Design review of an antibody Fv against a bacterial UPF0033 domain-containing protein

The binder covers a mostly helical surface of a bacterial UPF0033 domain-containing protein. Prolines, leucines and a valine offer nonpolar footing there, alongside a polar stretch of lysine, glutamate, asparagine and arginine. All structures and outcomes described here come from computation, and none from experiment.

Target sequence: MADKTLDVCGEVCPMPVLRTKRALEEMKAGKTLEVIVDYPPSKENVRRLALSEGNEVLEVKEEGNLIKILIRKR

Starting design: VH: QITLKESGPTLVKPTQTLTLTCTVSGFSLTSYDVNWIRQPPGKALEWLGVIDYDDEKYYNAAFMSRLTITKDNSKNQVVLTMNNMDPVDTATYYCARETRLEFGWQLAYWGQGTLVTVSS VL: DIQMTQSPSSLSASVGDRVTITCKASQDIIKFLAWYQQKPGKAPKLLIYDASKRHTGVPDRFSGSGYGTDFTFTISSLQPEDIATYFCQQTLLVQATFGQGTKLEIK

A model of the two together, with the target as the first chain:
Amino acid sequence: MADKTLDVCGEVCPMPVLRTKRALEEMKAGKTLEVIVDYPPSKENVRRLALSEGNEVLEVKEEGNLIKILIRKR
Amino acid sequence: QITLKESGPTLVKPTQTLTLTCTVSGFSLTSYDVNWIRQPPGKALEWLGVIDYDDEKYYNAAFMSRLTITKDNSKNQVVLTMNNMDPVDTATYYCARETRLEFGWQLAYWGQGTLVTVSS
Amino acid sequence: DIQMTQSPSSLSASVGDRVTITCKASQDIIKFLAWYQQKPGKAPKLLIYDASKRHTGVPDRFSGSGYGTDFTFTISSLQPEDIATYFCQQTLLVQATFGQGTKLEIK
Repeated sequence: MADKTLDVCGEVCPMPVLRTKRALEEMKAGKTLEVIVDYPPSKENVRRLALSEGNEVLEVKEEGNLIKILIRKR
Repeated sequence: QITLKESGPTLVKPTQTLTLTCTVSGFSLTSYDVNWIRQPPGKALEWLGVIDYDDEKYYNAAFMSRLTITKDNSKNQVVLTMNNMDPVDTATYYCARETRLEFGWQLAYWGQGTLVTVSS
Repeated sequence: DIQMTQSPSSLSASVGDRVTITCKASQDIIKFLAWYQQKPGKAPKLLIYDASKRHTGVPDRFSGSGYGTDFTFTISSLQPEDIATYFCQQTLLVQATFGQGTKLEIK
């Protein structure tokens, strides 16, 4: 179970990435964030943003038309 | 040495389908993404789409109804197919590789480009 | 989607001049901005990425700065071989968008 969940389904680029960045900035190291998107490019954009800032992408799951990205804050 | 080279027809008639091949060397298509970008004469660059190392594809929404990108890893080829060509699609077409798989979408390696003219 | 707007659209400068080009994003792109040089009939060449990092082999006279929506590209001392069109690209999103370009001429 993630420490925080961010649902950004229906949001247009770049908002999924920017909201993910903001959420991670406010989290303590070692905590987990689940980001939920419904648009495949947002999955890649969120994943790359998280990695580019030194975080760990633990899992990417597809559940129907939802994509869930589990990130651990460094 | 990393190279990309576009090949295909230079003249296409309106309504026809354009097929361009990007042949790559010096890297594996199983490790890097390849993008297609075009530039109408005297105008800005337009990103068309990308095929990643895992065969996932992302397309510019303005073109996705008529655009397909495929690849053959063993032949080092990436293929762009664009249906229903129109004179406004006249442009130089480039394939390009990103710098790294994990960070940023900047394009460090470009083919020389091929001019495709769409006219009767 | 993110629109990229460059200023100026063209400019003329002398050898040795400091040249500054700006790029504005319609949305926050953090540091994820690249600059390219394109000479007539040639493919673009990557100069700067992540707003301020020079790509391998790029001369020190080329630099960039910015964060968020406002970005600047600078040539500290213009050389004759720098005649080209320069353009920016947001690199935050897989859906790349490019500025319209700045044509640089030597007077």

Binder residues carry H: for the heavy chain or L: for the light, and residues without a prefix belong to the target. Numbering runs sequentially along each chain. Each step changes the template, meaning the best design so far, which stays in place unless a replacement is stated.

In the starting model, the light chain lies over Pro14, Val17, Leu18 and Lys21 and hydrogen bonds to Asn45. The heavy chain meets the charged stretch, where H:Asp33 and H:Glu98 form salt bridges with Arg48, and H:Glu56 pairs with Lys43.

Step 1. Against the template, the L:F32I variant loses heavily on predicted affinity. L:Phe32, in CDR-L1, rests against Leu49 and Ser52, whereas isoleucine reaches only Ser52. Contacts also shift elsewhere, and the backbone of H:Gly104 loses its hydrogen bond to Arg48. The broad ring probably covers this helix in a way that a shorter, branched side chain cannot.

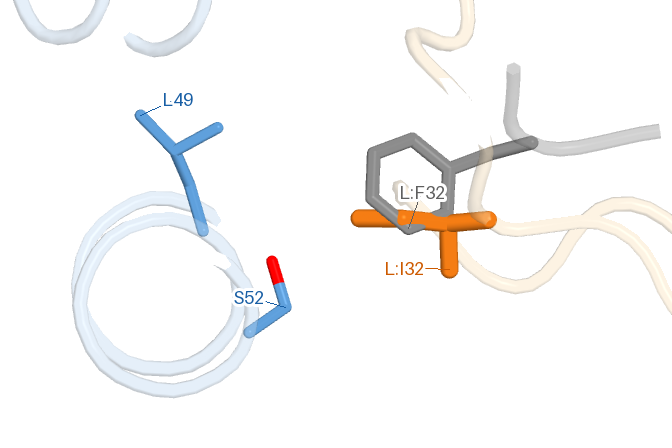
L:F32I is shown with the old side chain in gray, the new one in orange, and target residues Leu49 and Ser52 in blue. Only one of the repeated predictions is pictured each time, with dashes for its possible hydrogen bonds; the text follows the consensus of the predictions, so the two can differ.

Step 2. Variant L:I30W gives a predicted loss of affinity. L:Ile30, also in CDR-L1, sits against Leu18 and Lys21 on a target helix. Tryptophan keeps those partners, but nearby L:Asp28 loses touch with Leu18, which suggests that the bulky indole disturbs the seating of the loop.

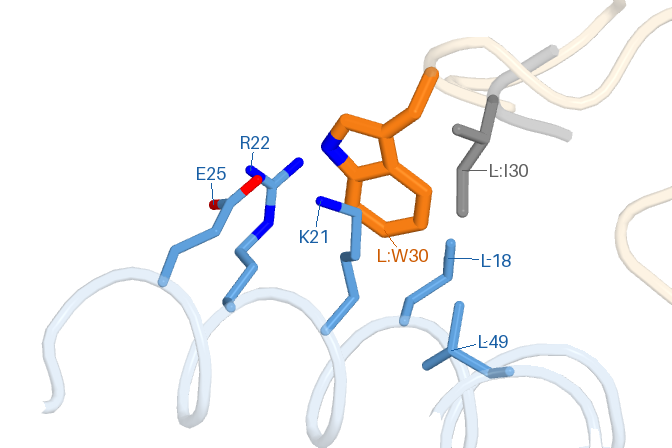
L:I30W is shown with target residues Leu18, Lys21, Arg22, Glu25 and Leu49.

Step 3. With L:V94Y introduced, the modelled affinity for the target falls. L:Val94, in CDR-L3, hydrogen bonds to Asn45 through its backbone. Tyrosine preserves that bond and adds packing against Pro41 and Asn45, while contact with Leu51 passes from H:Phe103 to H:Glu102. These contacts do not explain the loss.

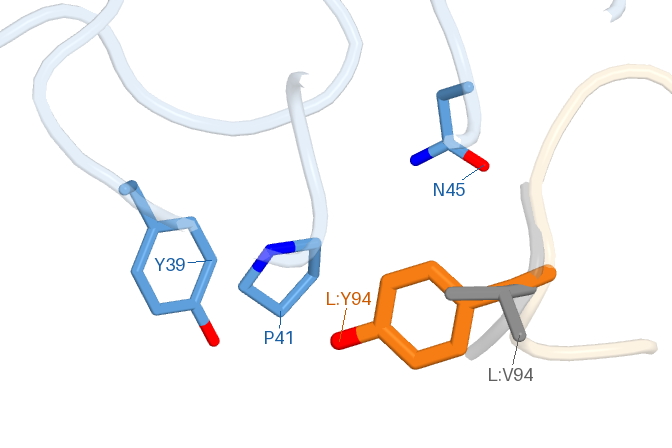
L:V94Y is shown beside target residues Tyr39, Pro41 and Asn45.

Step 4. The predicted outcome of L:L93Q is a large loss of binding. L:Leu93, in CDR-L3, nestles against Pro14 and Asn45, and with glutamine there the complex cannot be modelled reliably. A polar amide is probably a poor substitute for leucine against the nonpolar proline ring.

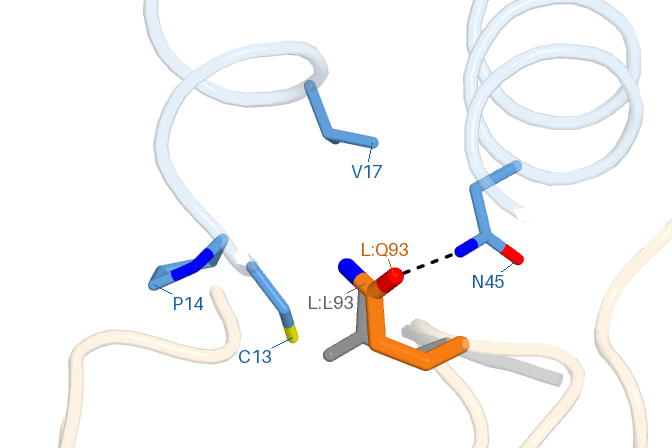
L:L93Q is shown among target residues Cys13, Pro14, Val17 and Asn45.

Step 5. Once L:V94N is introduced, the Fv is expected to become a much weaker binder. Asparagine could in principle make the same backbone hydrogen bond to Asn45 as valine, but the variant's position on the target is uncertain. Since tyrosine also fares poorly, the compact, branched valine may help hold the loop in shape.

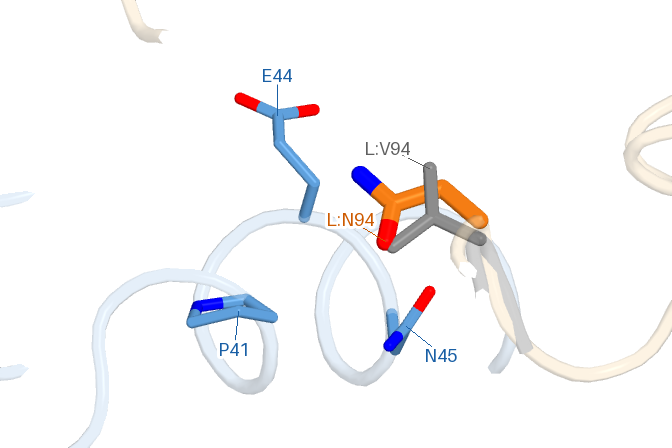
L:V94N is shown near target residues Pro41, Glu44 and Asn45.

Step 6. When L:I30Y is introduced into the template, predicted binding is greatly weakened. Like tryptophan, tyrosine retains isoleucine's contacts with Leu18 and Lys21 while L:Asp28 parts from Leu18. Aromatic rings seem ill suited to this spot, although the contacts do not show why the smaller ring costs more.

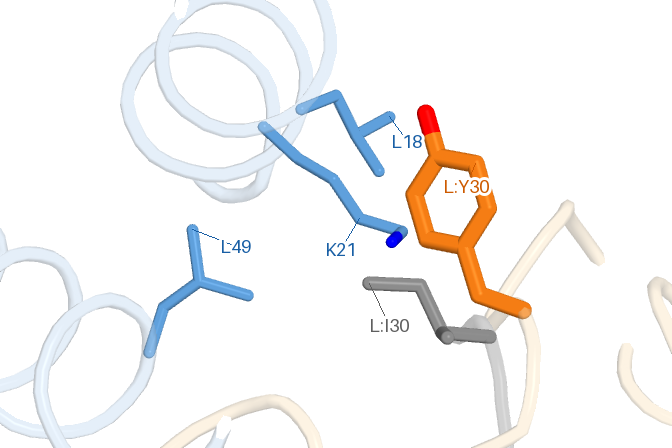
L:I30Y is shown with target residues Leu18, Lys21 and Leu49.

Step 7. Against the template, the L:L93A variant loses by a wide margin on computed affinity. Alanine removes most of the side chain that meets Pro14 and Asn45, and no dependable bound arrangement emerges. Taken with the glutamine result, this suggests that the position needs bulk as well as nonpolar character.

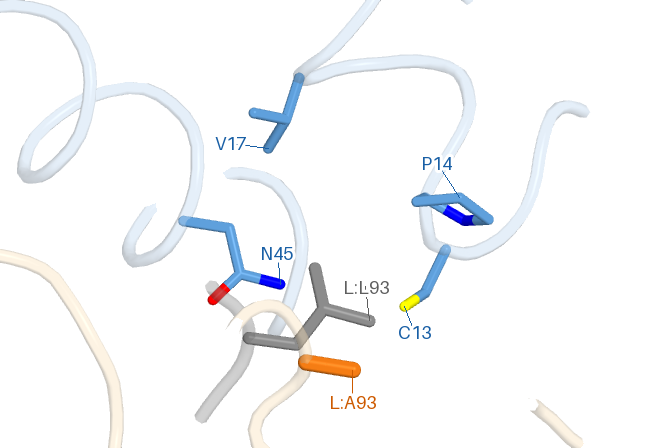
L:L93A is shown among target residues Cys13, Pro14, Val17 and Asn45.

Step 8. Variant L:I30L gives a predicted gain in affinity. Leucine touches Leu18 and Lys21 just as isoleucine does, so the contacts alone do not account for the difference. Moving the branch one carbon outward may let the same nonpolar volume settle more comfortably. L:I30L is carried forward in the new template.

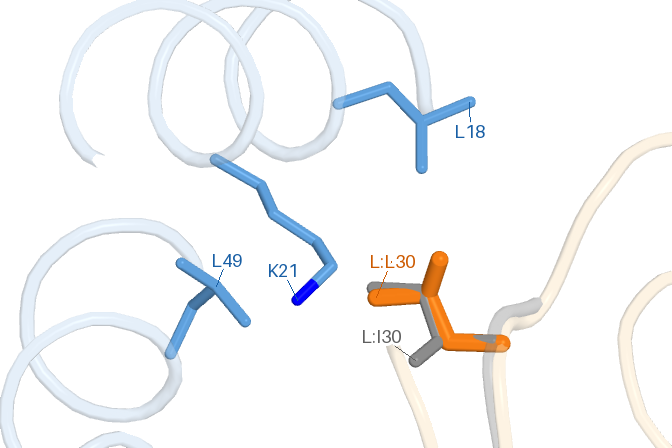
L:I30L is shown with target residues Leu18, Lys21 and Leu49.

Step 9. With L:L30N introduced, the expected affinity falls sharply. L:Leu30 lies against Leu18 and Lys21, but the asparagine variant cannot be placed on the target with any certainty. Asparagine resembles leucine in outline, so its polarity is the likelier cause of the loss.

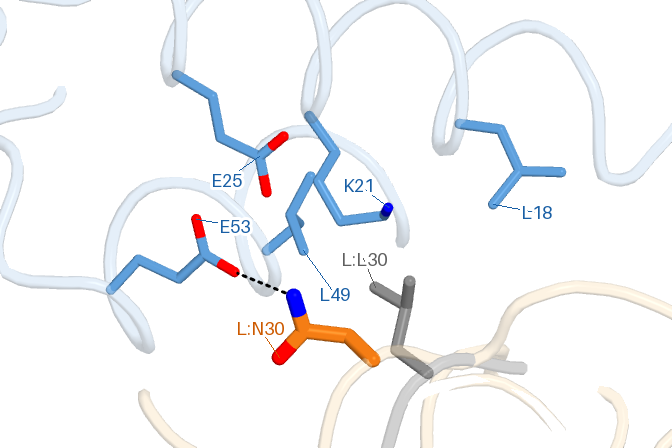
L:L30N is shown with target residues Leu18, Lys21, Glu25, Leu49 and Glu53.

Step 10. The computed outcome of H:F103I is no real difference in binding. H:Phe103, in CDR-H3, covers Leu51 and Ser52, while isoleucine only grazes Ser52. New hydrogen bonds, from H:Tyr53 to Arg47 and from the backbone of H:Leu101 to Arg48, may offset the lost packing. The template keeps phenylalanine.

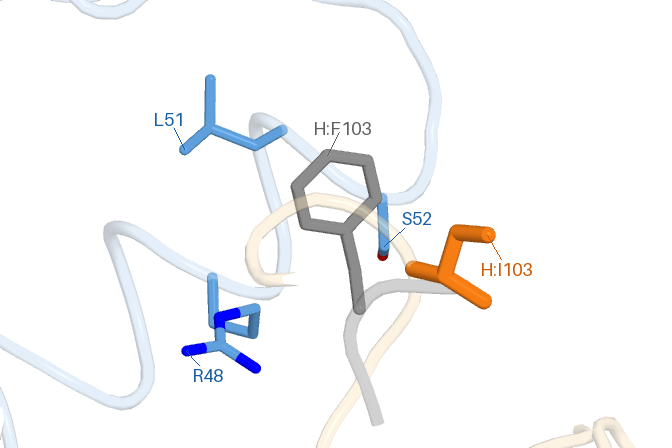
H:F103I is shown beside target residues Arg48, Leu51 and Ser52.

Step 11. Once L:Q27I is introduced, the Fv is predicted to become a far weaker binder. Either side chain at this CDR-L1 position touches Pro14, but with isoleucine the framework residue L:Ile2 no longer does. Across the interface, H:Tyr58 also loses its hydrogen bond to Lys43. Branching close to the backbone may crowd L:Ile2 and shift how the Fv sits.

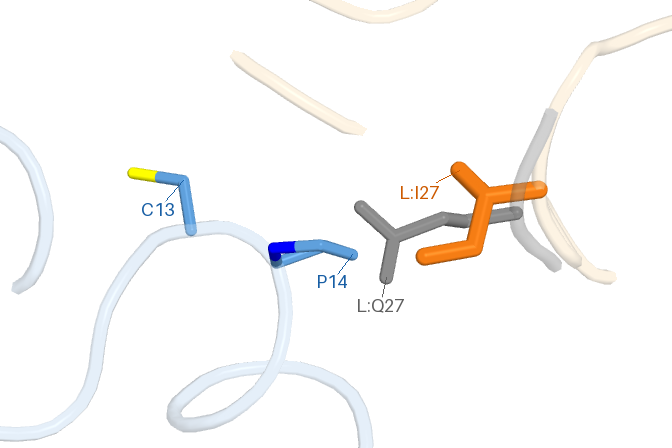
L:Q27I is shown near target residues Cys13 and Pro14.

Step 12. When H:W105F is introduced into the template, modelled binding is improved. Phenylalanine at this CDR-H3 position keeps tryptophan's packing against Glu44 and Arg48. The backbone of H:Phe103 gains a hydrogen bond to Arg48, and H:Glu56 is no longer close to the like charge of Glu44. The smaller ring may let the loop settle better around the arginine. H:W105F joins L:I30L in the template.

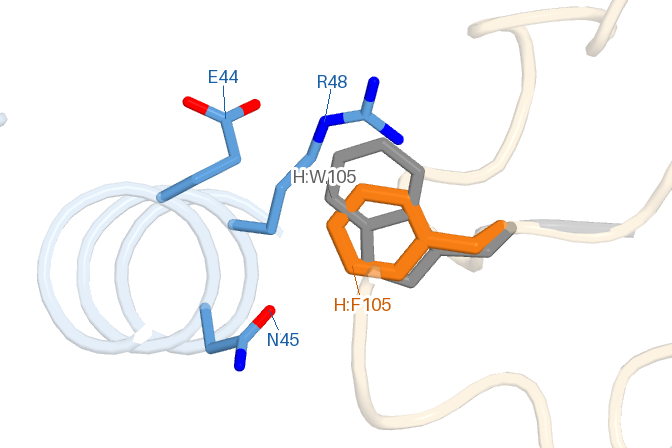
H:W105F is shown with target residues Glu44, Asn45 and Arg48.

Step 13. Against the template, the L:L30I variant ties on predicted affinity. Restoring isoleucine leaves the contacts with Leu18 and Lys21 intact. Leucine's advantage in step 8 is not apparent with H:Phe105 present, so the preference between these isomers may be small or depend on the rest of the interface. The template retains leucine.

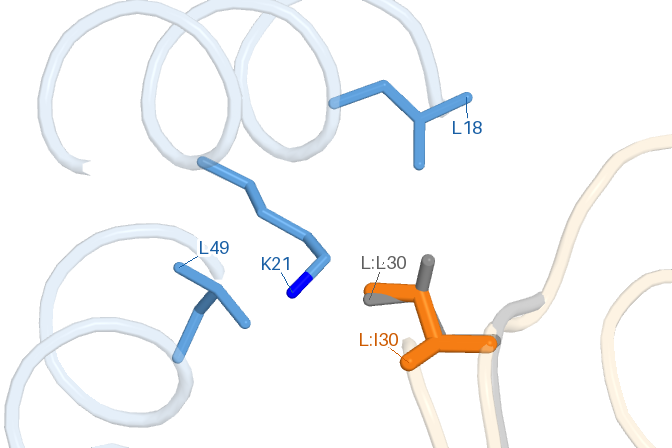
L:L30I is shown with target residues Leu18, Lys21 and Leu49.

Step 14. Variant H:Y58E gives a large predicted loss of affinity. H:Tyr58, in CDR-H2, lies across Pro40, Pro41 and Glu44 and hydrogen bonds to Lys43. Glutamate holds on to the prolines alone and forms no salt bridge with the lysine. Besides giving up the ring, it adds negative charge to an already acidic loop facing Glu44, which probably compounds the loss.

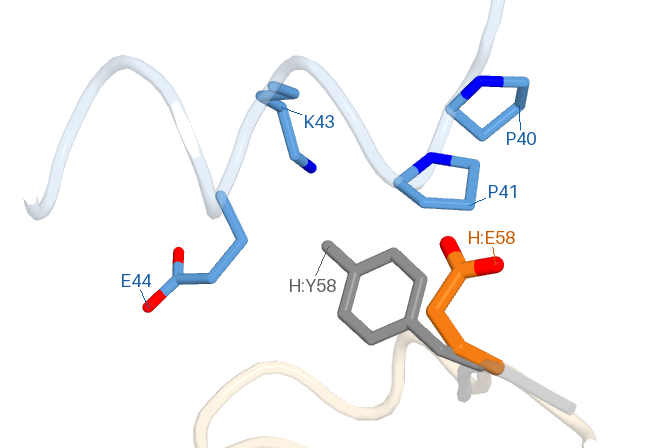
H:Y58E is shown beside target residues Pro40, Pro41, Lys43 and Glu44.

Step 15. With L:L93K introduced, computed affinity drops steeply. As with glutamine and alanine, replacing the leucine that meets Pro14 and Asn45 leaves no trustworthy model of the complex. Lysine has ample length, but its unbranched chain and charged tip presumably cannot reproduce leucine's nonpolar fit.

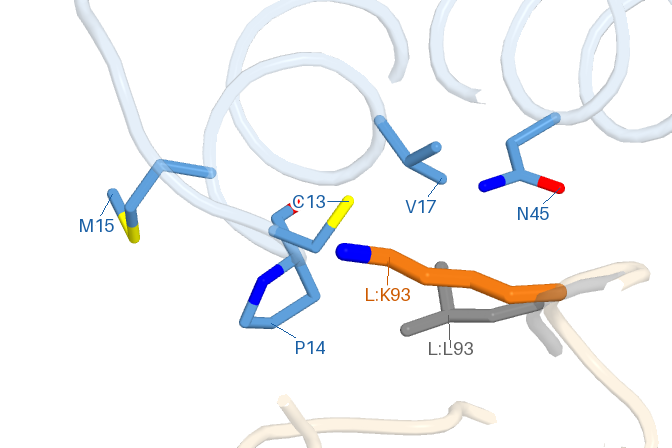
The L:L93K variant is laid onto the earlier design's pose, with target residues Cys13, Pro14, Met15, Val17 and Asn45.

Step 16. The expected outcome of L:L30Q is a severe loss of binding. Glutamine keeps leucine's contact with Lys21 but gives up Leu18, as does L:Asp28. Together with the asparagine result, this points to nonpolar contact with Leu18 as an important job of this position.

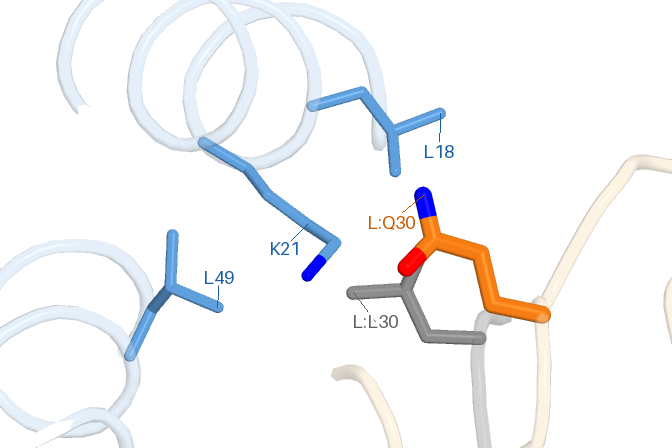
L:L30Q is shown with target residues Leu18, Lys21 and Leu49.

Step 17. Once H:Y58L is introduced, the Fv is modelled as a weaker binder. Leucine still meets Pro40 and Pro41 but lacks tyrosine's contact with Glu44 and hydrogen bond to Lys43. New packing between H:Phe105 and Asn45 does not make up the difference. The loss is milder than with glutamate, plausibly because leucine suits the prolines and brings no charge.

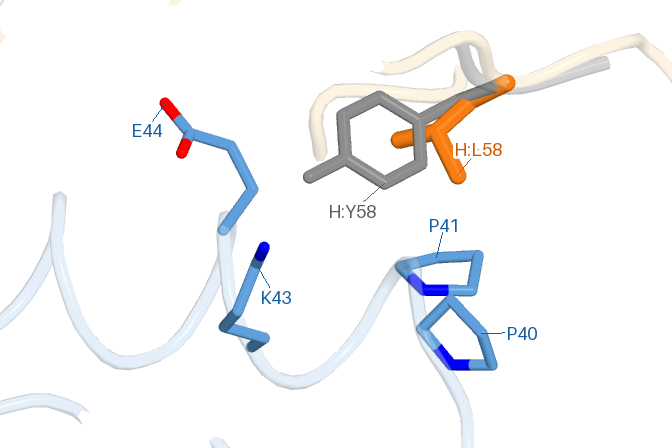
H:Y58L is shown beside target residues Pro40, Pro41, Lys43 and Glu44.

Step 18. When L:Q95M is introduced into the template, predicted binding is left essentially unchanged. L:Gln95, in CDR-L3, touches Pro41 and hydrogen bonds to Asn45, and methionine keeps only the proline contact. Meanwhile H:Glu102 takes over from H:Phe103 at Leu51 and Ser52, and the backbone of H:Leu101 bonds to Arg48, which may compensate. The change is not carried forward.

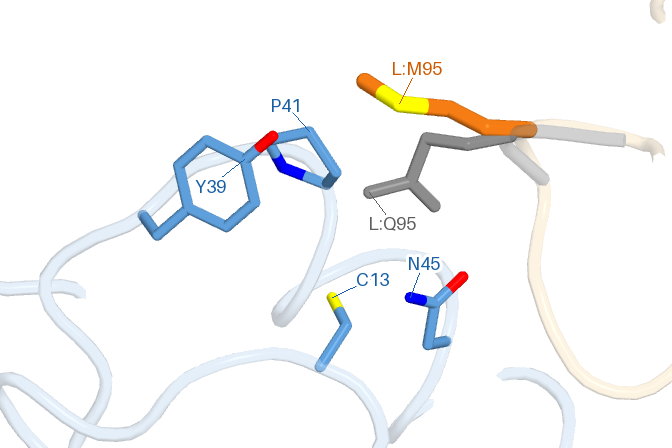
L:Q95M is shown among target residues Cys13, Tyr39, Pro41 and Asn45.

The best design in the series is L:I30L + H:W105F. Its interface is modelled with confidence, and it ranks far above the starting design in predicted binding.

Final design: VH: QITLKESGPTLVKPTQTLTLTCTVSGFSLTSYDVNWIRQPPGKALEWLGVIDYDDEKYYNAAFMSRLTITKDNSKNQVVLTMNNMDPVDTATYYCARETRLEFGFQLAYWGQGTLVTVSS VL: DIQMTQSPSSLSASVGDRVTITCKASQDILKFLAWYQQKPGKAPKLLIYDASKRHTGVPDRFSGSGYGTDFTFTISSLQPEDIATYFCQQTLLVQATFGQGTKLEIK

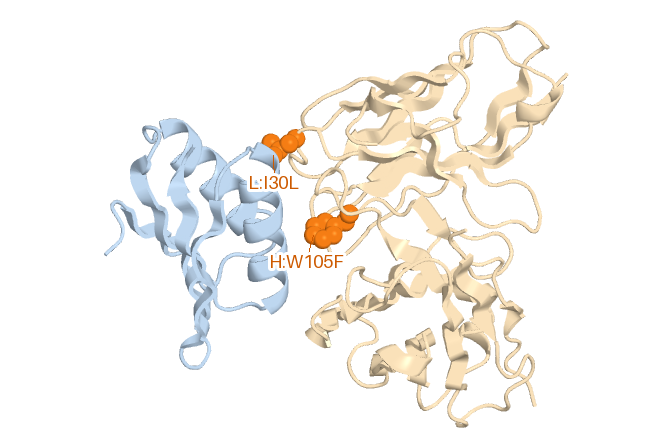
The whole final complex is shown with the target in pale blue, the binder in pale orange, and the side chains changed by L:I30L + H:W105F as orange spheres.

On the light chain, the predictions favor nonpolar side chains of well-matched size. Position L:30 wants leucine or isoleucine against Leu18 and Lys21, and L:93 wants leucine against Pro14 and Asn45. L:Phe32 and L:Gln27 each do much better than isoleucine, and valine is the preferred residue of those tried at L:94, where the backbone bonds to Asn45.

On the heavy chain, they favor tyrosine at H:58, which combines a ring over the prolines with a hydrogen bond to Lys43, and phenylalanine over tryptophan at H:105, against Glu44 and Arg48. The salt bridges from H:Asp33 and H:Glu98 to Arg48, and from H:Glu56 to Lys43, are present in the final model, though no step tests them. There is some latitude at H:103, which accepts isoleucine, and at L:95, which accepts methionine.

The predictions argue against aromatic rings or amides at L:30, against small, polar or charged replacements at L:93, against tyrosine or asparagine at L:94, and against giving up the tyrosine at H:58, especially for an acidic side chain.